Substitutions in a nanobody against a bacterial cofactor biosynthesis protein

The surface covered by this nanobody comprised a short strand, neighboring loops and the charged face of a helix. It belonged to a bacterial dinitrogenase iron-molybdenum cofactor biosynthesis domain-containing protein. All structures here were modelled, so every binding effect is a prediction, not a measurement.

Target: MKVAITSKGKTINAEIETRFSRCPFFVIVDTETGDSQAFENPGAPAKDAACMNTVKFLTDRGVKVVITGNVGHNAFVTIQDTPIRIYLGAKGTVRDALEDFEKRKLSRAKEPSVGFMEGLRKK

Starting nanobody: QVKLEESGGGSVQAGGSLRLSCAASGHISSNSMMGWFRQVPGKEREGVARIWVDDGKTWYADSVRDRFTISQDNAKNTVYLQMNSLKLEDTAIYYCTLIDYDRVIGGESVRVWGQGTQVTVSS

Predicted structure:
Amino acid sequence: MKVAITSKGKTINAEIETRFSRCPFFVIVDTETGDSQAFENPGAPAKDAACMNTVKFLTDRGVKVVITGNVGHNAFVTIQDTPIRIYLGAKGTVRDALEDFEKRKLSRAKEPSVGFMEGLRKK
Amino acid sequence: QVKLEESGGGSVQAGGSLRLSCAASGHISSNSMMGWFRQVPGKEREGVARIWVDDGKTWYADSVRDRFTISQDNAKNTVYLQMNSLKLEDTAIYYCTLIDYDRVIGGESVRVWGQGTQVTVSS
Repeated sequence: MKVAITSKGKTINAEIETRFSRCPFFVIVDTETGDSQAFENPGAPAKDAACMNTVKFLTDRGVKVVITGNVGHNAFVTIQDTPIRIYLGAKGTVRDALEDFEKRKLSRAKEPSVGFMEGLRKK
Repeated sequence: QVKLEESGGGSVQAGGSLRLSCAASGHISSNSMMGWFRQVPGKEREGVARIWVDDGKTWYADSVRDRFTISQDNAKNTVYLQMNSLKLEDTAIYYCTLIDYDRVIGGESVRVWGQGTQVTVSS
């Protein structure tokens, strides 16, 4: 399956970017083959629609899993309408995060955050 | 450019063992992965086992876990695949492969393939 890792650079040795929607790069790895490909994140420069641009980009490339440090409310709500699963708590390099995912050391984001960000916007 | 040469294929009865070798010539980056794929005629190639050149960490497909062992001799730039308890479904062409995560062309890490070696398991 294809796994996208949020990254500060273009290689598997690049440092993880902890932000999902505005990460500068995605490193996409096929876990069956080990093939990797880096992409600039089209959501990073977007002013208003970063979450949707990022999610569309990943969906168009057949990504099934995202590995990142953290995910904001808007990104989570946007991605929950897709088959993509988000895993949180990534740290170190892209390679480190992929290993932690394969060893099941990362936590899956299973629910939308209705706390901080939603409270500020709705009320 | 790196070249890969496989050896050790052949015919064996079910339950038997074979050892494949893959010698790499040329410069091998420490940020490389060497390994094995296999292909049954009419099907796509599938990953079997791979090993990180720098630290020797391994990955195995579920279908071969605990039966196959990948190892390396870095002094000879050679990887080995010890195949034990062979089954009929292990019959395939086995390809050595190397992926160099330090060489990225068009956003993709460079991959090299060997010529393949036939493994045939009979009842």

Each mutant was built on and compared with the reference, meaning the best design up to that point. Substitutions always refer to the binder, and numbering runs sequentially along each chain rather than following an antibody scheme.

1. N31I, in CDR1, was predicted to be strongly deleterious. The asparagine had hydrogen-bonded to N13 in a target loop, which an isoleucine side chain cannot do. The mutant had no reliable docked position, so the lost bond was only a likely cause.

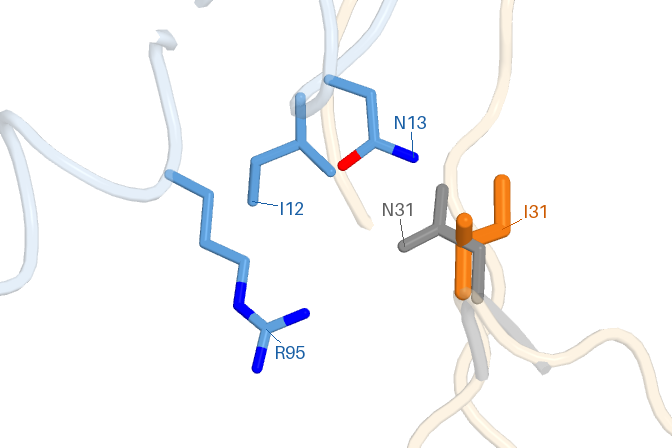
N31I overlaid on the earlier pose near target I12, N13 and R95, with the old side chain gray, the new one orange and target residues blue. In every panel, a dashed line is a polar contact in that particular model; the text counts only contacts that most of the models share.

2. For D54F in CDR2, the predicted effect was sharply negative. The aspartate had formed a salt bridge with R95 on the target helix. Phenylalanine offered no charge to pair with it, which may explain why the complex could not be modelled with confidence.

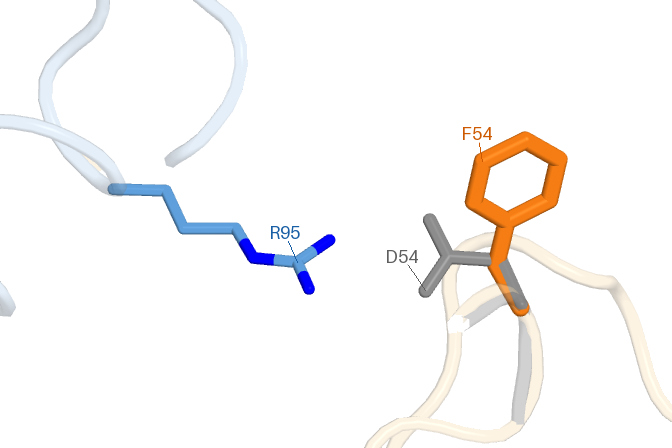
D54F overlaid on the earlier pose, beside target R95.

3. V104I, in CDR3, was predicted to be neutral. Either side chain only grazed target T11, so the extra carbon apparently had little to gain or disturb. The reference kept valine.

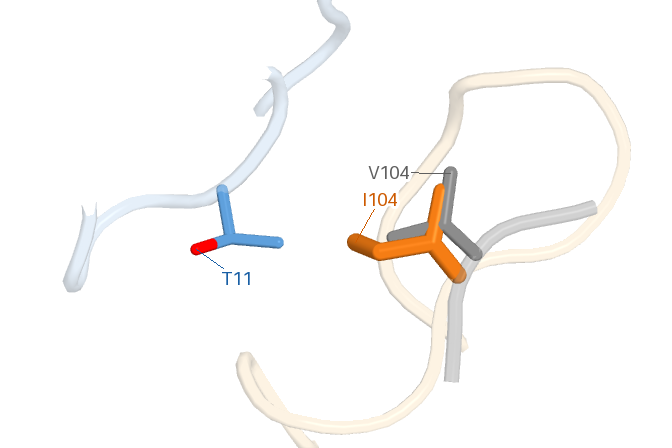
V104I beside target T11.

4. With E108R in CDR3, the modelled interface improved. Glutamate had simply rested against Q37 on the target strand. Arginine kept that packing and added a hydrogen bond to Q37, probably helped by its reach and its donor-rich tip. This mutant became the reference.

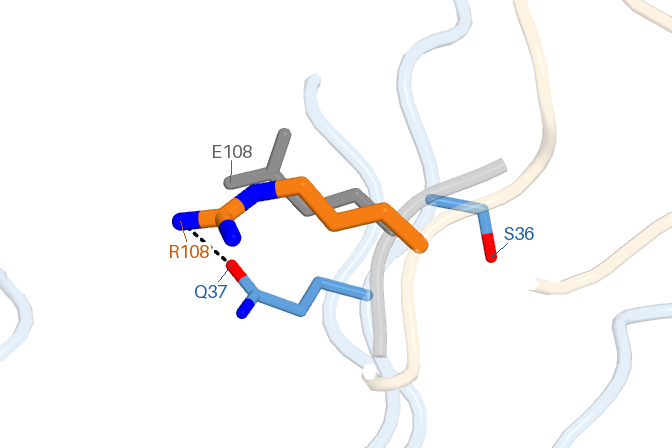
E108R with target S36 and Q37.

5. R50Y, in CDR2, was computed to be highly unfavorable. Arginine had hydrogen-bonded to the backbone of target T31 and E32, whereas tyrosine only brushed E32 and G34. A rigid ring seemed a poor replacement for a flexible donor that could reach the loop's carbonyls.

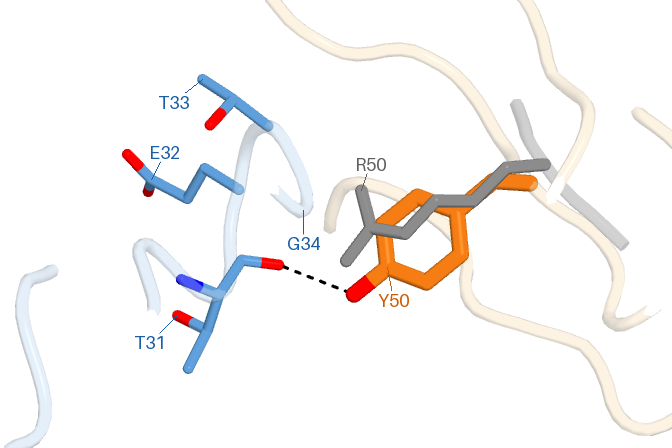
R50Y with target T31, E32, T33 and G34.

6. The CDR3 mutant G107S was predicted to bind more weakly. Its backbone hydrogen bond with target A38 survived, and binder S109 even gained a bond to the backbone of target S36. The contacts did not explain the decline, though glycine's conformational freedom may have suited this pairing.

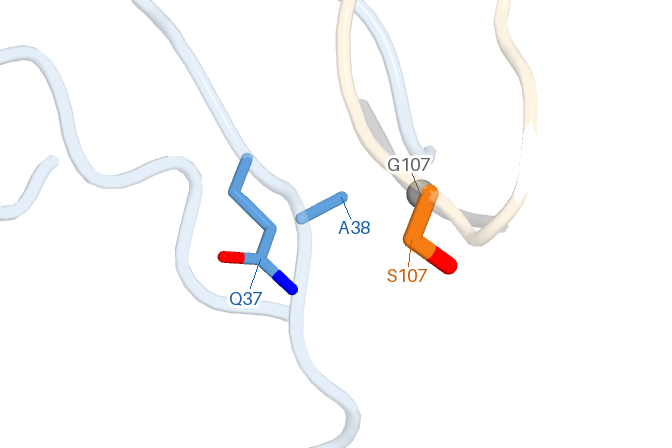
G107S with target Q37 and A38.

7. R50S and W52D, made together in CDR2, had a strongly negative predicted effect. Arginine had bonded to the backbone of target T31 and E32, and tryptophan had packed against target I12 and R95. The small replacements probably could do neither job, but no credible pose emerged and the blame could not be divided.

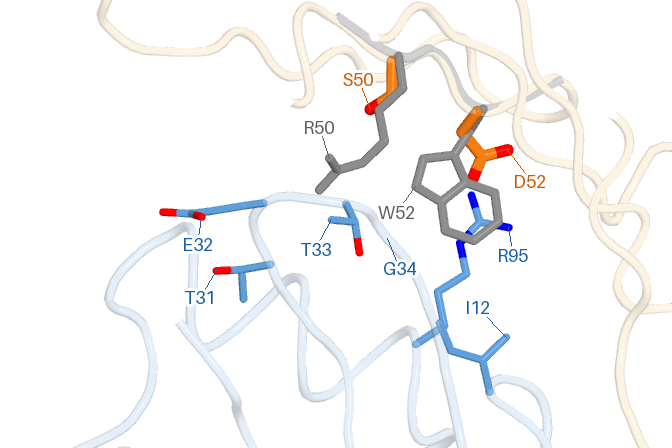
R50S and W52D overlaid on the earlier pose, with target I12, T31 to G34 and R95.

8. With R111S in CDR3, the modelled interface deteriorated severely. Arginine had supplied a salt bridge to target D35 and a hydrogen bond to the backbone of target T33. Serine managed only a hydrogen bond to D35, presumably lacking the charge and length for more. Elsewhere, binder R50 lost its bond to target T31 while gaining a salt bridge with target E102.

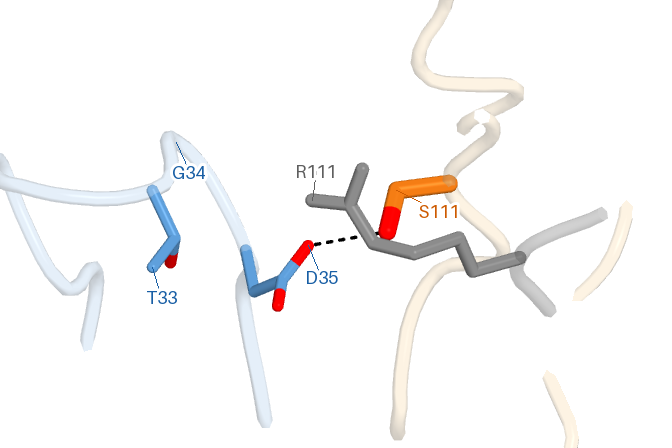
R111S with target T33, G34 and D35.

9. The CDR2 mutant K57Y was predicted to bind far more weakly. Lysine had packed and formed a salt bridge with E99 on the target helix, while lying near the like-charged target K103. No dependable pose was found with tyrosine, suggesting that the attraction had outweighed the repulsion.

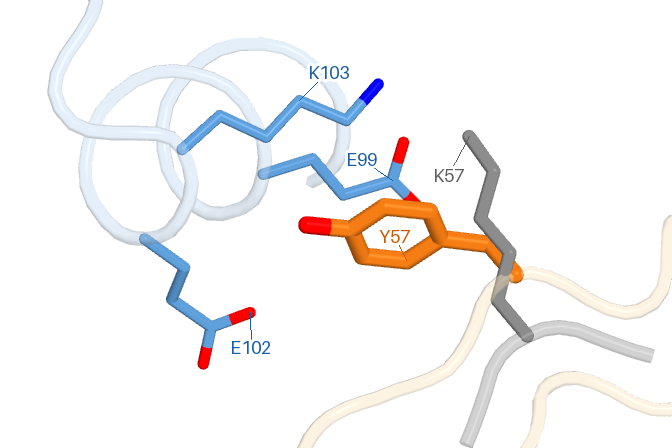
K57Y with target E99, E102 and K103.

10. D55N and K57R, combined in CDR2, were predicted to be beneficial. N55 gave up the aspartate's salt bridge and scarcely met target R95, which gained a hydrogen bond from binder N31. R57 packed against target E99 and K103, and its salt bridge moved from E99 to target E102. Arginine's broader reach may have helped, but neither substitution was tested alone. Both entered the reference.

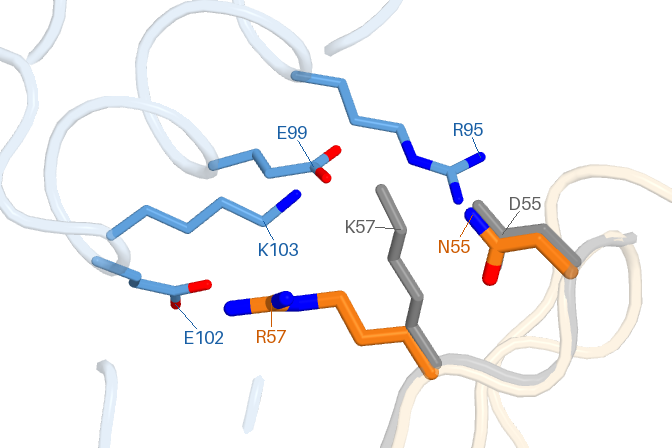
D55N and K57R with target R95, E99, E102 and K103.

11. The charge reversal R111E, in CDR3, was computed to be unfavorable. It removed the arginine's bonds to target T33 and D35 and put a negative charge beside D35. Binder R108 picked up a salt bridge with D35, and binder R57 another with target E99, perhaps explaining why the penalty was milder than with serine.

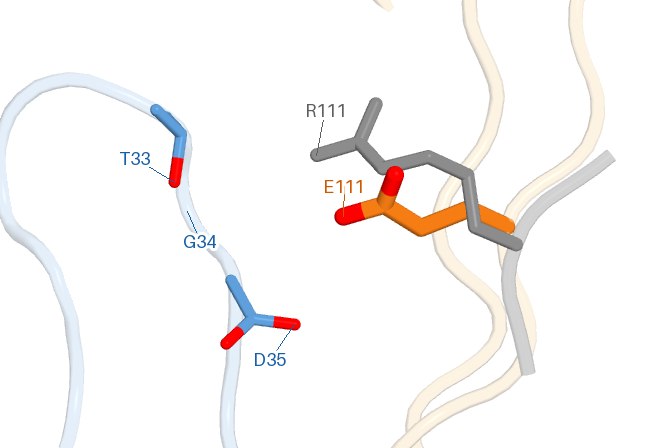
R111E with target T33, G34 and D35.

12. R111G, at the same position, was predicted to be strongly deleterious. Glycine made only glancing contact with target D35. Binder Y101 also lost its packing on target S36, and binder D102 its hydrogen bond to target N13, suggesting that the arginine helped hold the rest of CDR3 in place.

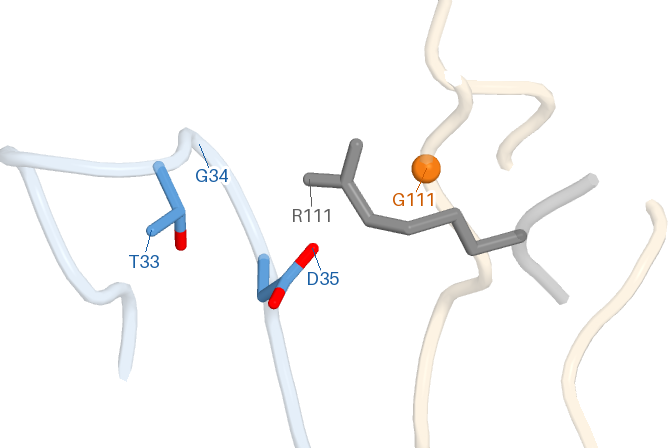
R111G with target T33, G34 and D35.

13. For M33Q in CDR1, the predicted effect was positive. Neither methionine nor glutamine made a lasting contact with the target, so any explanation, such as an effect on loop shape, was speculative. The substitution was carried into the reference.

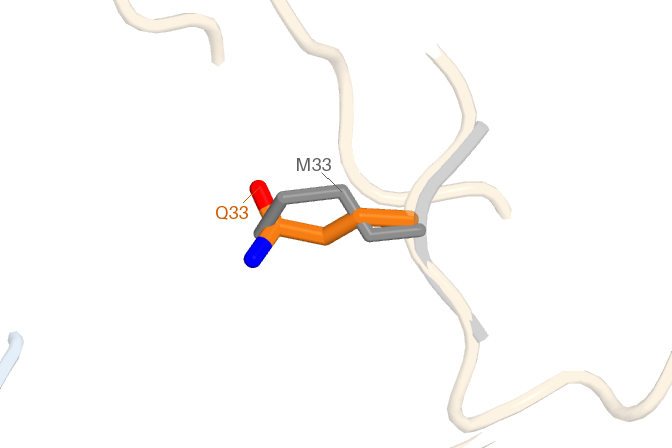
M33Q, with no target residue close enough to draw.

14. The CDR2 mutant R57Y was predicted to bind more weakly. Tyrosine still packed against target K103 but lost the packing on target E99 and the salt bridge with target E102. As with K57Y, removing the positive charge appeared to cost more than relieving the repulsion from K103 returned.

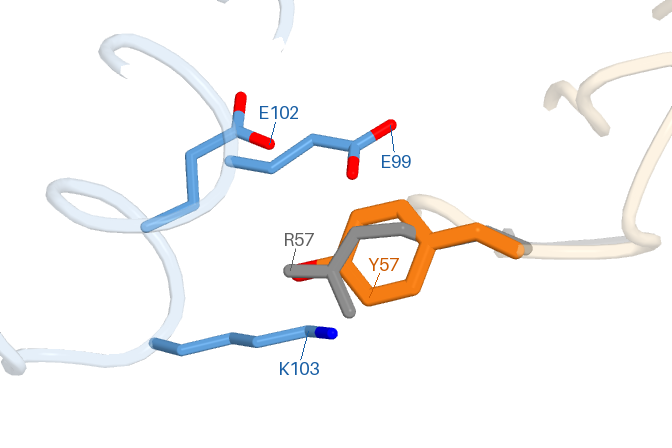
R57Y with target E99, E102 and K103.

15. With R50K in CDR2, the modelled interface deteriorated. Lysine kept the hydrogen bond to the backbone of target T31, lost the bond to target E32, and packed on target T33 instead of G34. Charge alone seemed insufficient, probably because arginine's forked tip could span neighboring carbonyls.

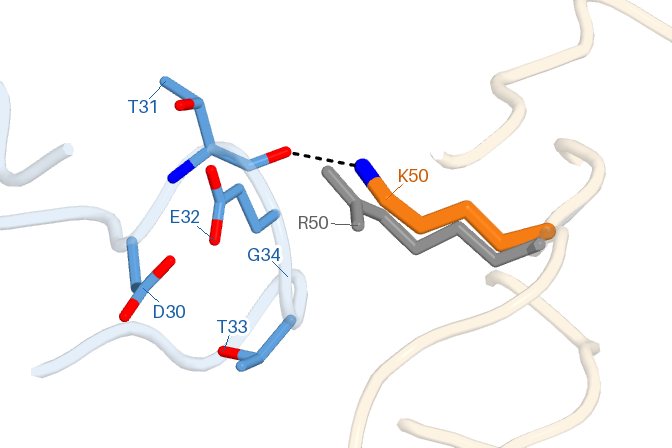
R50K with target D30 to G34.

16. Y101T, in CDR3, had a negative predicted effect. Tyrosine had packed on target I12 and S36 and hydrogen-bonded to the backbone of target G34. Threonine kept I12 and bonded to target N13, while binder N31 lost its own bond to N13. The shorter side chain apparently could not bridge from loop to strand.

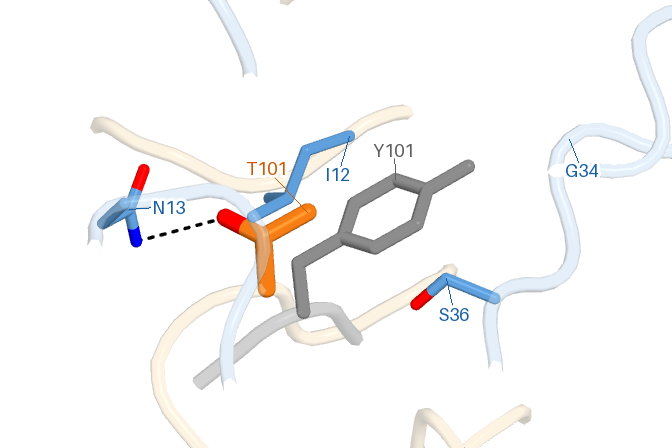
Y101T with target I12, N13, G34 and S36.

17. N31G in CDR1, paired with Y101W in CDR3, was computed to be highly unfavorable. Glycine lost the asparagine's hydrogen bonds to target N13 and R95. Tryptophan retained the tyrosine's contacts and additionally packed on target V29 and L98. Given N31I, the missing asparagine was a plausible cause, but the effect of Y101W alone remained unknown.

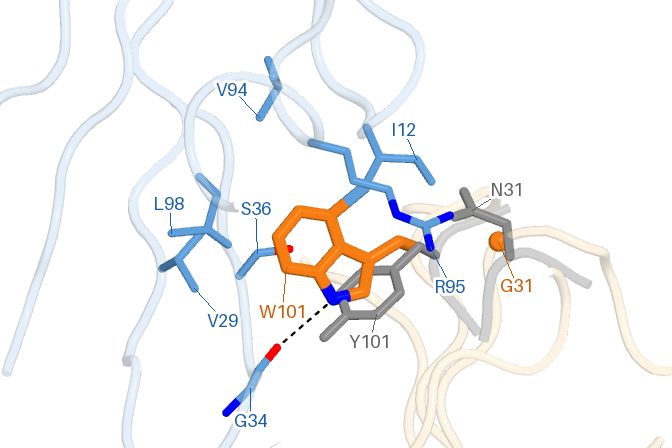
N31G and Y101W with target I12, V29, G34, S36, V94, R95 and L98.

18. W52R, in CDR2, was predicted to be deleterious. Tryptophan had packed against target R95, whereas arginine placed a like charge beside it. A new salt bridge with target E99 apparently did not compensate, and binder R57 lost its packing on that glutamate.

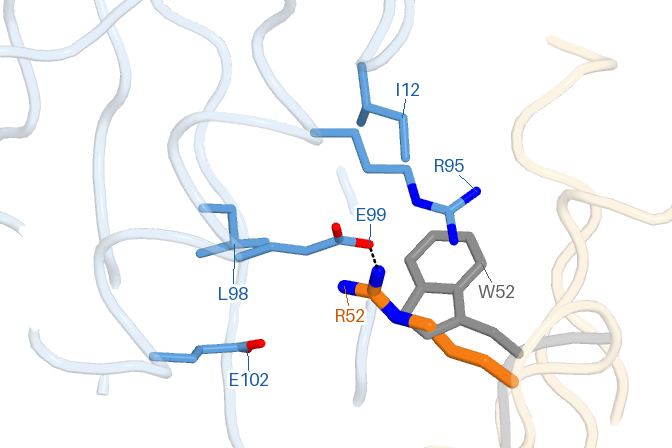
W52R with target I12, R95, L98, E99 and E102.

The best design overall was the reference from mutant 13, carrying M33Q, D55N, K57R and E108R. It had a confidently modelled interface and was predicted to bind much more tightly than the starting nanobody.

Final nanobody: QVKLEESGGGSVQAGGSLRLSCAASGHISSNSQMGWFRQVPGKEREGVARIWVDNGRTWYADSVRDRFTISQDNAKNTVYLQMNSLKLEDTAIYYCTLIDYDRVIGGRSVRVWGQGTQVTVSS

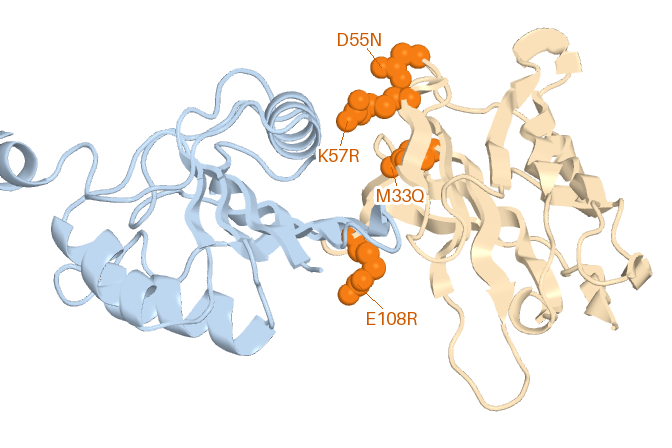
The final complex, with the target pale blue, the binder pale orange and side chains that differ from the start as orange spheres.

Along the target strand and the loop leading into it, the predictions favored arginines with distinct jobs: binder R50 bonding to the backbone of target T31 and E32, R111 pairing with target D35, and R108 bonding to target Q37. They also favored glycine at binder 107, where the backbone paired with target A38, and tyrosine over threonine at binder 101, spanning target I12, G34 and S36.

Around the helix, they favored aspartate at binder 54 and tryptophan at 52 against target R95, with asparagine at binder 31 linking R95 to target N13. Binder 57 did best with a long, positive side chain facing target E99 and E102. Binder 55 did not need its charge when R57 was present, and glutamine was preferred at binder 33 for unclear reasons.

The changes to avoid, on these predictions, were replacing those polar anchors with hydrophobic or small side chains, swapping binder R50 for lysine, and placing a like charge against target D35 or R95.